The surface this nanobody covers is mostly loops, with a few neighboring strands along one side, and it offers a mix of acidic side chains, aromatic rings and exposed backbone. It belongs to a PilX/PilW C-terminal domain-containing protein from Methylocucumis oryzae. Every structure and binding outcome here is computed, not measured.

The target sequence, which may be one domain of the protein: MAGNMRDYNIALQAAEAGIRDAEQDITNQMNPNHRFCKSSGFAPDCGFTTAQTSDDGLCTNNGGYSPDVRTALTNGFCPTPPPNANIAVVCLPAIADPFNGPPSVVYGTFTGARPLPQVSAQPRYLIEAYQSPTQTAGNKIPFYYYRITVKAQGLNPATVVWLHSVFKIPNHSQC

The starting nanobody (VHH), 113 residues long: DVQLVESGGGLVQPGGSLRLSCAASESTIANRGMAWYRQGPGEQRELVAVIRADGVTAYADSVKGRFTISRDNAKNMVYLLMSNLRPEDTAVYYCNRGLFGPWGQGTQVTVSS

Here is the predicted structure of the unmutated complex.
């Protein structure tokens, strides 16, 4: 029991590191590999390919808000549209094992962070962009929010932690 | 930035068919996912179909079974074959790679008797 709790805390701290790495990936303009202004990113398929590319892990969910992208990508899902939205939704195709390979991103890939010590695998993440639920009159450019989903593991590969974080990037349109 | 040019729209009767084309100005669409969107009068732009780099496809429920997305990477082309068209399919159709890419002018599809 004590060993399982310690390993859970290792996995939790690795997941928190994954959250910070993903935020740096898309916000840190001092990093030459950052993806803040990537014009081809944030696609319905999360940039999926059979090999890791510079688009991988950047998702959009067709204006709907999904409570659990890991389940959606693994099993296929139909995002629920926001209330009062008259938007058809596209069910995302299933992706086999999406947090053990493409399209998820390995910790440090776009930030250059050194690998985390004492974990059975480096954290992997996806970043979703989604629109503000409200559009004001005269405003043609919606605000976007980002949700990060991280899978992390402890020393034991069976110890898995999932974290989500939501944040807003100010002035994203300045790219 | 890649320029995307949509074509193949037109006026068609209910039950008819059209094939839309999306030409990319550069070969940057190879091995990447592509999508078709549409926007009806006074409506928000909605996702219609997706094709992943590995060829897996997905569709909005309203078009499933009637529309087919495909690609020809050698020609830098993405297609949307629309069959059994209905008046509610009337919209400007756009192709794009991602949420923040530049949008073209689209191609108008009008379905009316």
């Amino acid at each position: 029991m004590a060993g399982n709790m310690r390993d859970y805390n290792i996995a939790l701290q690795a997941a928190e590191a994954g959250i910070r790495d993903a935020e740096q990936d898309i916000t840190n303009q001092m990093n030459p590999n950052h993806r803040f202004c990537k014009s081809s990113g944030f696609a319905p398929d999360c940039g999926f390919t059979t090999a890791q590319t510079s688009d991988d892990g950047l998702c959009t969910n067709n204006g709907g808000y999904s409570p659990d992208v890991r389940t959606a990508l693994t099993n296929g899902f139909c995002p629920t549209p926001p209330p009062n939205a008259n938007i058809a939704v596209v069910c995302l195709p299933a992706i086999a094992d999406p947090f053990n390979g493409p399209p998820s991103v390995v910790y440090g890939t776009f930030t250059g962070a050194r690998p985390l010590p004492q974990v059975s695998a480096q954290p992997r993440y996806l970043i979703e962009a989604y629109q503000s639920p409200t559009q004001t009159a005269g405003n043609k450019i919606p605000f976007y929010y980002y949700r990060i989903t991280v899978k992390a593991q402890g020393l034991n590969p069976a110890t898995v932690v999932w974290l989500h974080s939501v944040f807003k990037i100010p002035n994203h349109s300045q790219c | 930035d890649v320029q995307l040019v949509e074509s193949g729209g037109g006026l068609v009767q209910p039950g008819g068919s059209l094939r839309l084309s999306c030409a990319a100005s550069e070969s940057t669409i190879a091995n990447r996912g592509m999508a078709w969107y549409r926007q009806g009068p006074g409506e928000q732009r909605e996702l219609v179909a997706v094709i992943r780099a590995d060829g897996v496809t997905a569709y909005a429920d309203s078009v499933k079974g009637r529309f087919t997305i495909s690609r020809d990477n050698a020609k830098n082309m993405v297609y949307l074959l629309m069959s059994n068209l209905r008046p509610e399919d009337t919209a400007v159709y756009y192709c794009n790679r991602g949420l923040f890419g530049p949008w073209g002018q689209g191609t108008q599809v009008t379905v009316s008797s």

Numbering runs sequentially along each chain, with no antibody scheme. Each variant mutates the working design, meaning the best binder so far.

The first variant combines G33R in CDR1 with L99P and F100Q in CDR3. G33 grazes target D45, L99 makes a backbone hydrogen bond with target F42, and F100 rests against target F42, Y144 and H172. Given these mutations, the model expects diminished binding. It finds no reliable bound arrangement. Proline lacks a backbone NH and glutamine gives up an aromatic ring, so either could loosen CDR3, while arginine may crowd position 33.

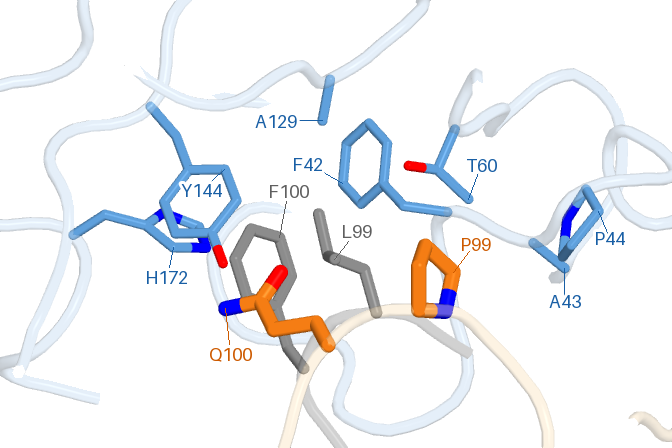
L99P and F100Q near target F42, T60 and Y144, with old side chains gray, new ones orange and target residues blue. Dashes in these pictures mark polar contacts in a single prediction; the text goes by what most predictions agree on, which may be fewer bonds.

Next come V50P, D54N and G101L, at residues that touch target P44, F48 and, faintly, S39, respectively. Predicted engagement with the target fades sharply. The binder's placement becomes uncertain, perhaps because proline distorts the strand leading into CDR2.

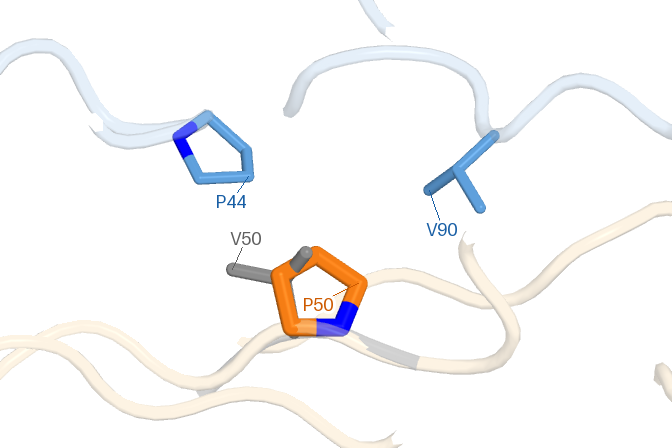
V50P beside target P44 and V90.

A30S and R32H both sit in CDR1, where A30 has no steady partner and R32 forms a salt bridge with target D55. Modelled binding improves, and this becomes the working design. S30 stays off the target, and H32 only brushes target S40 and D55. Elsewhere, binder R97 gains contact with target S40, and binder F100 with target A129, so a shorter residue at 32 may let CDR3 settle closer.

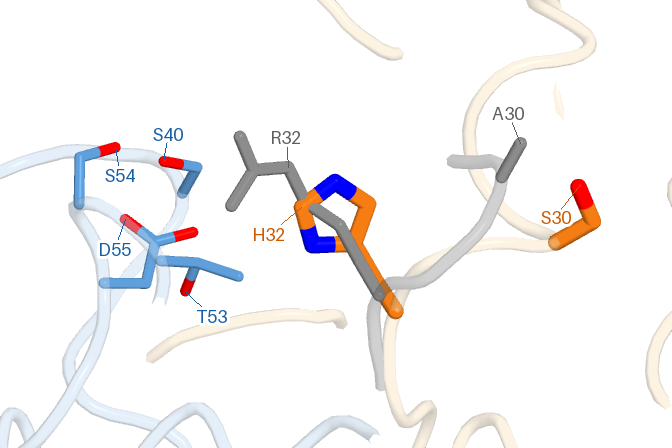
R32H and A30S with target S40 and D55.

In CDR2, R52Y replaces an arginine lying against target D45 and F48, and A58V enlarges an alanine skimming target L92 and P93. The variant is predicted to bind much less strongly than the working design. No dependable complex emerges, so there are no new contacts to explain the loss or divide the blame.

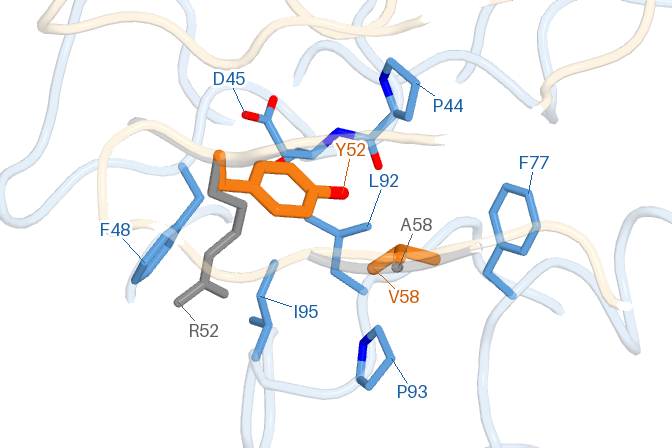
R52Y and A58V with target D45, F48, L92 and P93.

G33K and R52H change two neighbors of target D45: the glycine that grazes it and the arginine that also meets target F48. The model expects greatly diminished binding and cannot place the binder with confidence. Lysine beside aspartate sounds attractive, but a glycine site may have no room for it.

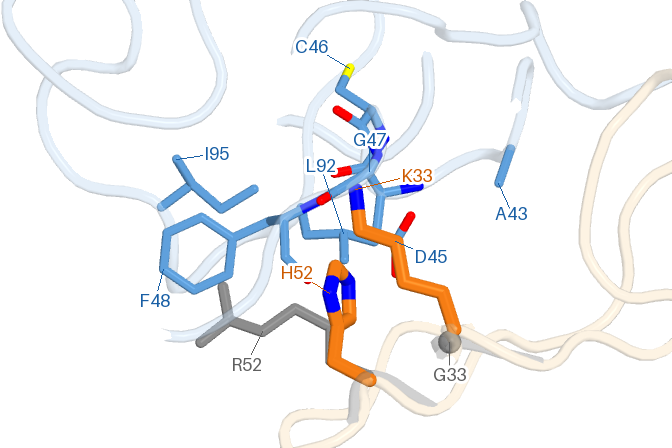
G33K and R52H around target D45 and F48.

Another variant joins Y59R, G98F and F100I. Y59 has no lasting contact, G98 lightly meets target G41, F42 and A43, and F100 nestles among target C37, F42, A129, Y144 and I169. Computed engagement drops steeply, leaving no clear binding geometry. A ring at 98 may collide with the target loop, and isoleucine may fill the space of F100 poorly.

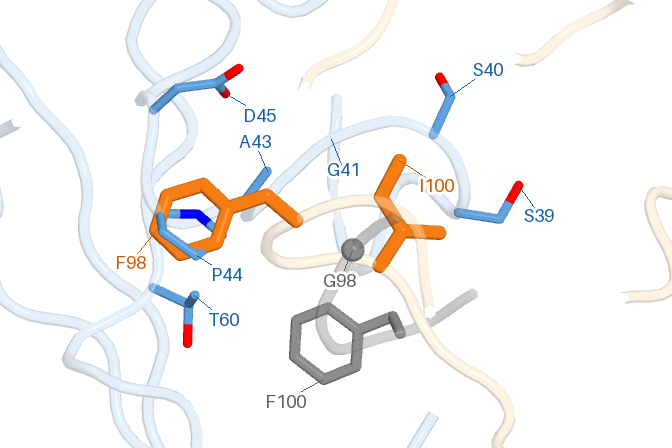
F100I and G98F near target S40, G41, A43 and T60.

G33A adds just a methyl group beside target D45, while Y59T changes the tyrosine that has no regular partner. Predicted binding deteriorates badly, and the complex is unresolved. Even alanine may be too big at 33, though Y59 could matter to the nanobody's own fold.

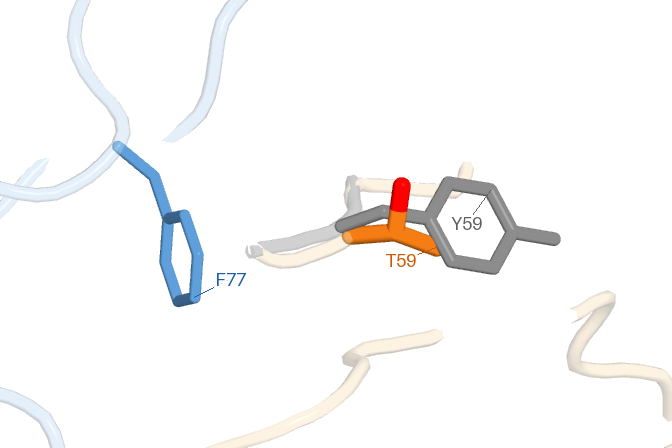
Y59T with target F77.

R52D, V56Y and A58I rework CDR2. R52 leans on target D45 and F48, V56 currently has no steady contact, and A58 skims target L92 and P93. This variant is expected to bind far less strongly, with no trustworthy placement. Aspartate at 52 could repel target D45, and the larger neighbors may add crowding.

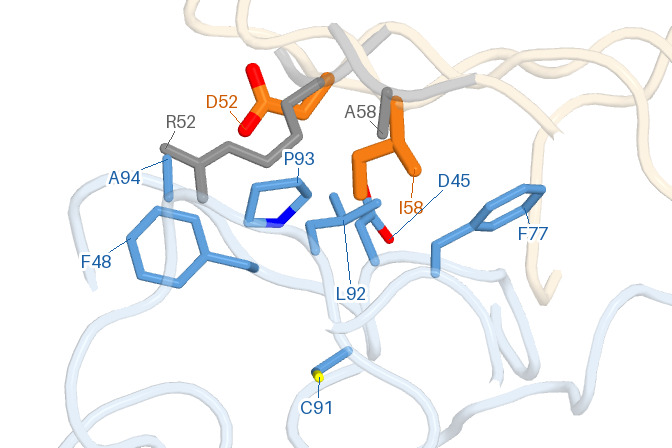
R52D and A58I near target D45, F48 and P93.

R52Y now comes paired with D54T. R52 still lies against target D45 and F48, and D54 just reaches that same ring. The model expects improved binding, and both mutations join the working design. Y52 keeps the arginine's partners, adds target L92 and P93, and hydrogen bonds to the backbone of target C91. T54 meets target T49, and binder R97 gains a salt bridge with target D45, although binder V50 loses target L92. The tyrosine plausibly bridges two loops, while removing a negative charge may suit this acidic area. Since R52Y fared badly alongside A58V, its value seems to depend on its neighbors.

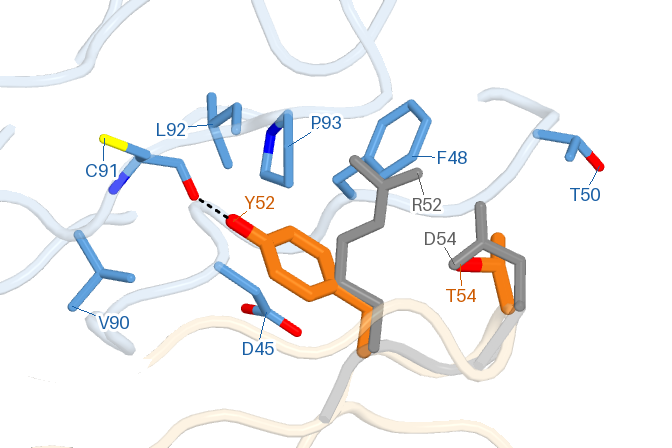
R52Y and D54T among target D45, F48, C91 and P93.

G33A, Y52R and T54D restore the earlier CDR2 and add a methyl at 33. At this point G33 hydrogen bonds through its backbone to target D45, Y52 spans target F48 and P93, and T54 touches target T49. Modelled engagement fades markedly. The binder sits differently, with A33 against target T49 and T50, R52 on target F48 and salt bridged to target D56, and D54 unengaged. Only G33A separates this variant from the previous working design, which suggests that the close fit needs glycine.

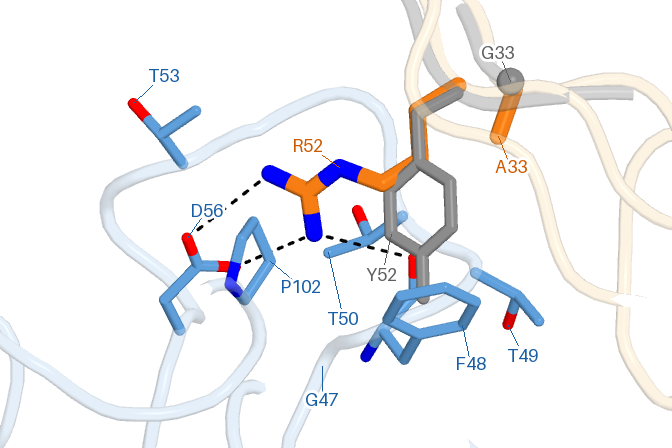
Y52R and G33A with target F48, T49, T50 and D56.

Next are T54L, R97Y and G101K. T54 touches target T49 and G101 brushes target S39, while R97 forms salt bridges with target D45 and D55 and hydrogen bonds to the backbone of target S40. Computed binding deteriorates severely, without a convincing complex. Tyrosine cannot replace those charge pairs, making it a likely contributor.

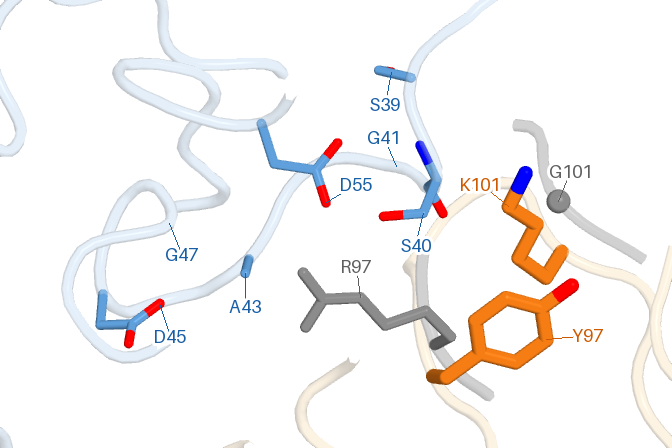
R97Y and G101K near target S39, S40, D45 and D55.

M34I, V56I and A58V each install a branched hydrophobic side chain. M34 has no steady target contact, V56 rests on target P93, and A58 grazes target C91. The variant is predicted to bind more strongly and becomes the working design. I34 stays off the interface, I56 lightly meets target F48, A94 and I95, and V58 skims target P93 and A94. Binder Y52 trades target L92 for I95, and binder D1 gains a hydrogen bond to target S39. A subtle reseating may explain the gain, though no single mutation can be credited. A58V, earlier part of a losing pair, is tolerated here.

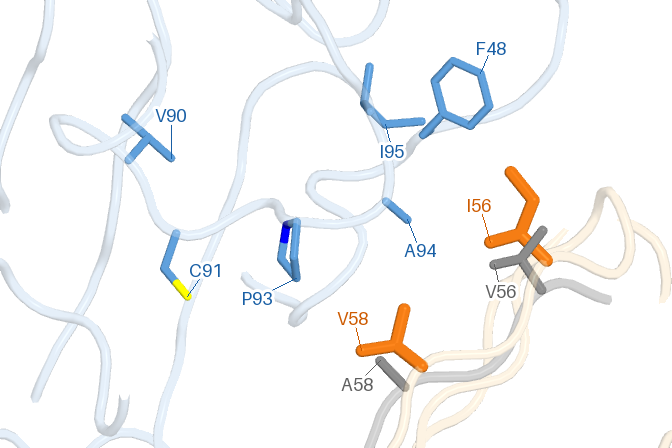
V56I and A58V beside target F48, P93, A94 and I95.

R97I and F100L replace the arginine bridging target D45 and D55 and the ring surrounded by target C37, F42, A129, Y144, Y146 and C175. Given this pair, expected binding is greatly diminished. No settled arrangement appears, plausibly because both charge pairing and aromatic packing are lost.

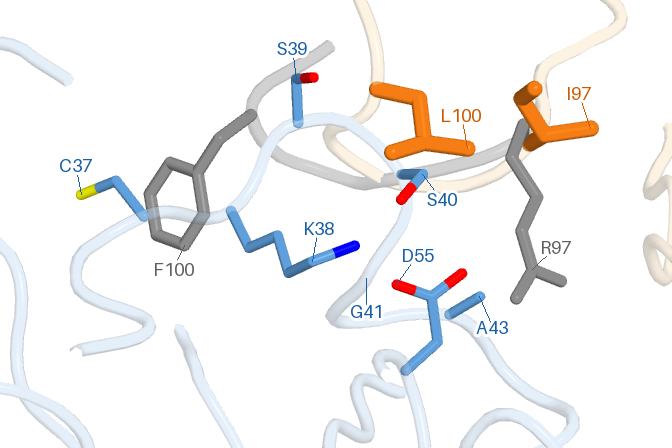
F100L and R97I with target C37, S40 and D55.

A35Y, Y52K and T54W follow. A35 sits against target P44, Y52 against target D45, F48, A94 and I95, and T54 against target F48 and T49. Predicted engagement falls a long way, and the binder's position is unclear. The new rings may be too bulky, and lysine lacks tyrosine's broad face.

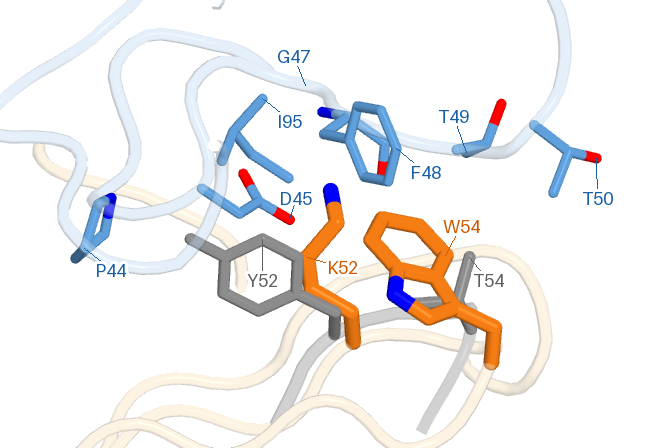
Y52K and T54W near target D45, F48, T49 and I95.

G33R and I56V alter the glycine bonded to target D45 and the isoleucine brushing target F48, A94 and I95. Modelled binding worsens greatly, with no reliable fit. Valine served at 56 in earlier working designs, so suspicion falls on crowding at 33.

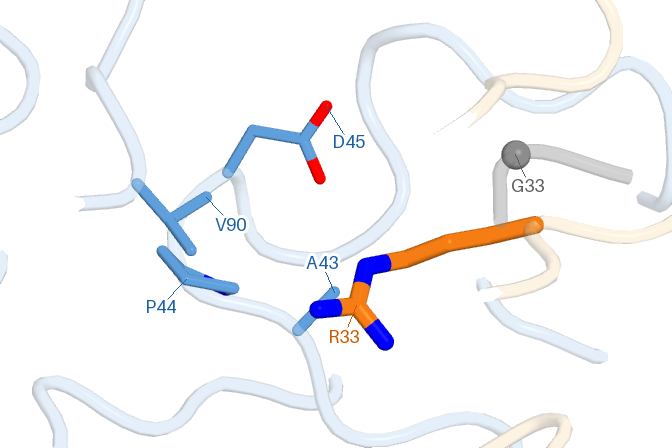
G33R beside target P44 and D45.

V58T and R97P change a light contact with target P93 and A94 and the salt bridges to target D45 and D55. The variant is computed to bind far less strongly than the working design. Its geometry is uncertain, but proline removes the charge and may also bend CDR3 out of shape.

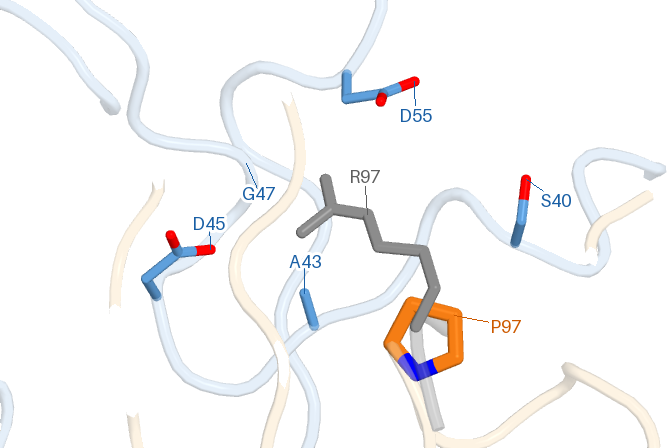
R97P with target S40, D45 and D55.

I56A trims the residue skimming target F48, A94 and I95, while L99I reshapes one that lies against target T60, G64 and A129 and bonds to the backbone of target F42. The model expects much weaker binding. Yet I99 keeps all those contacts, and A56 still grazes target A94. The contacts do not explain so large a loss.

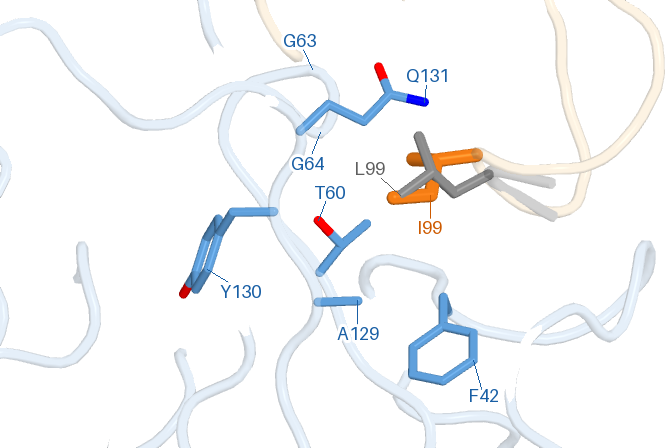
L99I among target F42, T60, G64 and A129.

R97L and F100M replace the partner of target D45 and D55 and the ring beside target F42, Y144 and Y146. Predicted engagement fades sharply, and no credible complex forms. Hydrophobic character alone seems a poor substitute for a positive charge and a flat ring.

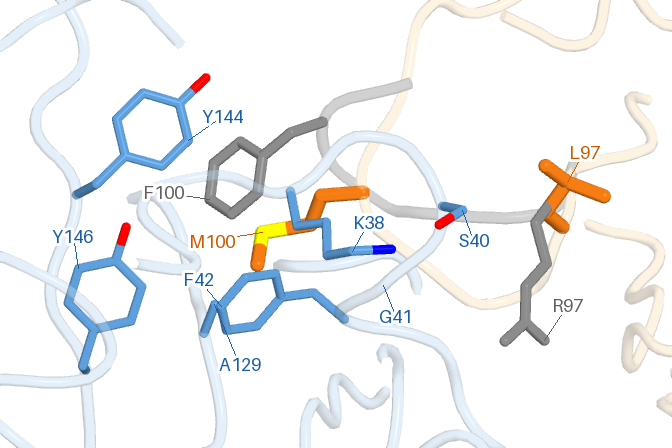
F100M and R97L near target S40, F42, Y144 and Y146.

The best design overall carries A30S, R32H, M34I, R52Y, D54T, V56I and A58V. It is predicted to bind far better than the start, with a confidently modelled interface.

Its sequence: DVQLVESGGGLVQPGGSLRLSCAASESTISNHGIAWYRQGPGEQRELVAVIYATGITVYADSVKGRFTISRDNAKNMVYLLMSNLRPEDTAVYYCNRGLFGPWGQGTQVTVSS

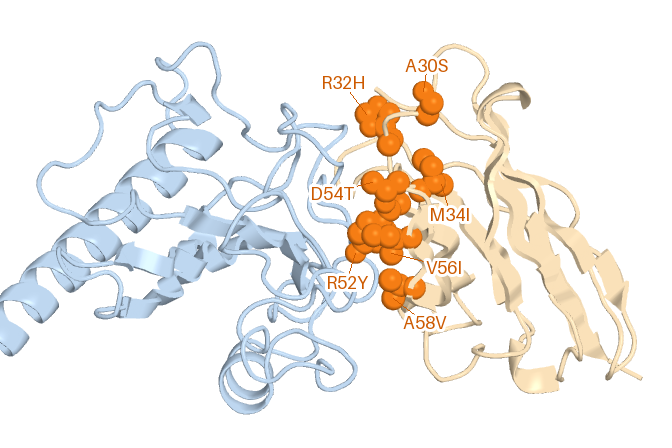
The whole final complex, with the target pale blue, the binder pale orange and side chains that differ from the start as orange spheres.

So what does this target want? The predictions favor a CDR3 with arginine at 97 between target D45 and D55, leucine at 99 with its backbone bonded to target F42, and phenylalanine at 100 among the target's aromatic rings. They favor glycine at 33, close against target D45, while the binder's nonpolar A35, L47 and V50 surround target P44. In CDR2, the preferred combination is tyrosine at 52 across target F48 and I95, a small neutral threonine at 54, and modest branched side chains at 56 and 58.

The predictions disfavor variants that add a side chain at 33, remove the charge at 97 or the ring at 100, or put proline into the interface. Because the mutations come in groups, these preferences are inferences, and CDR2 residues in particular are best judged together.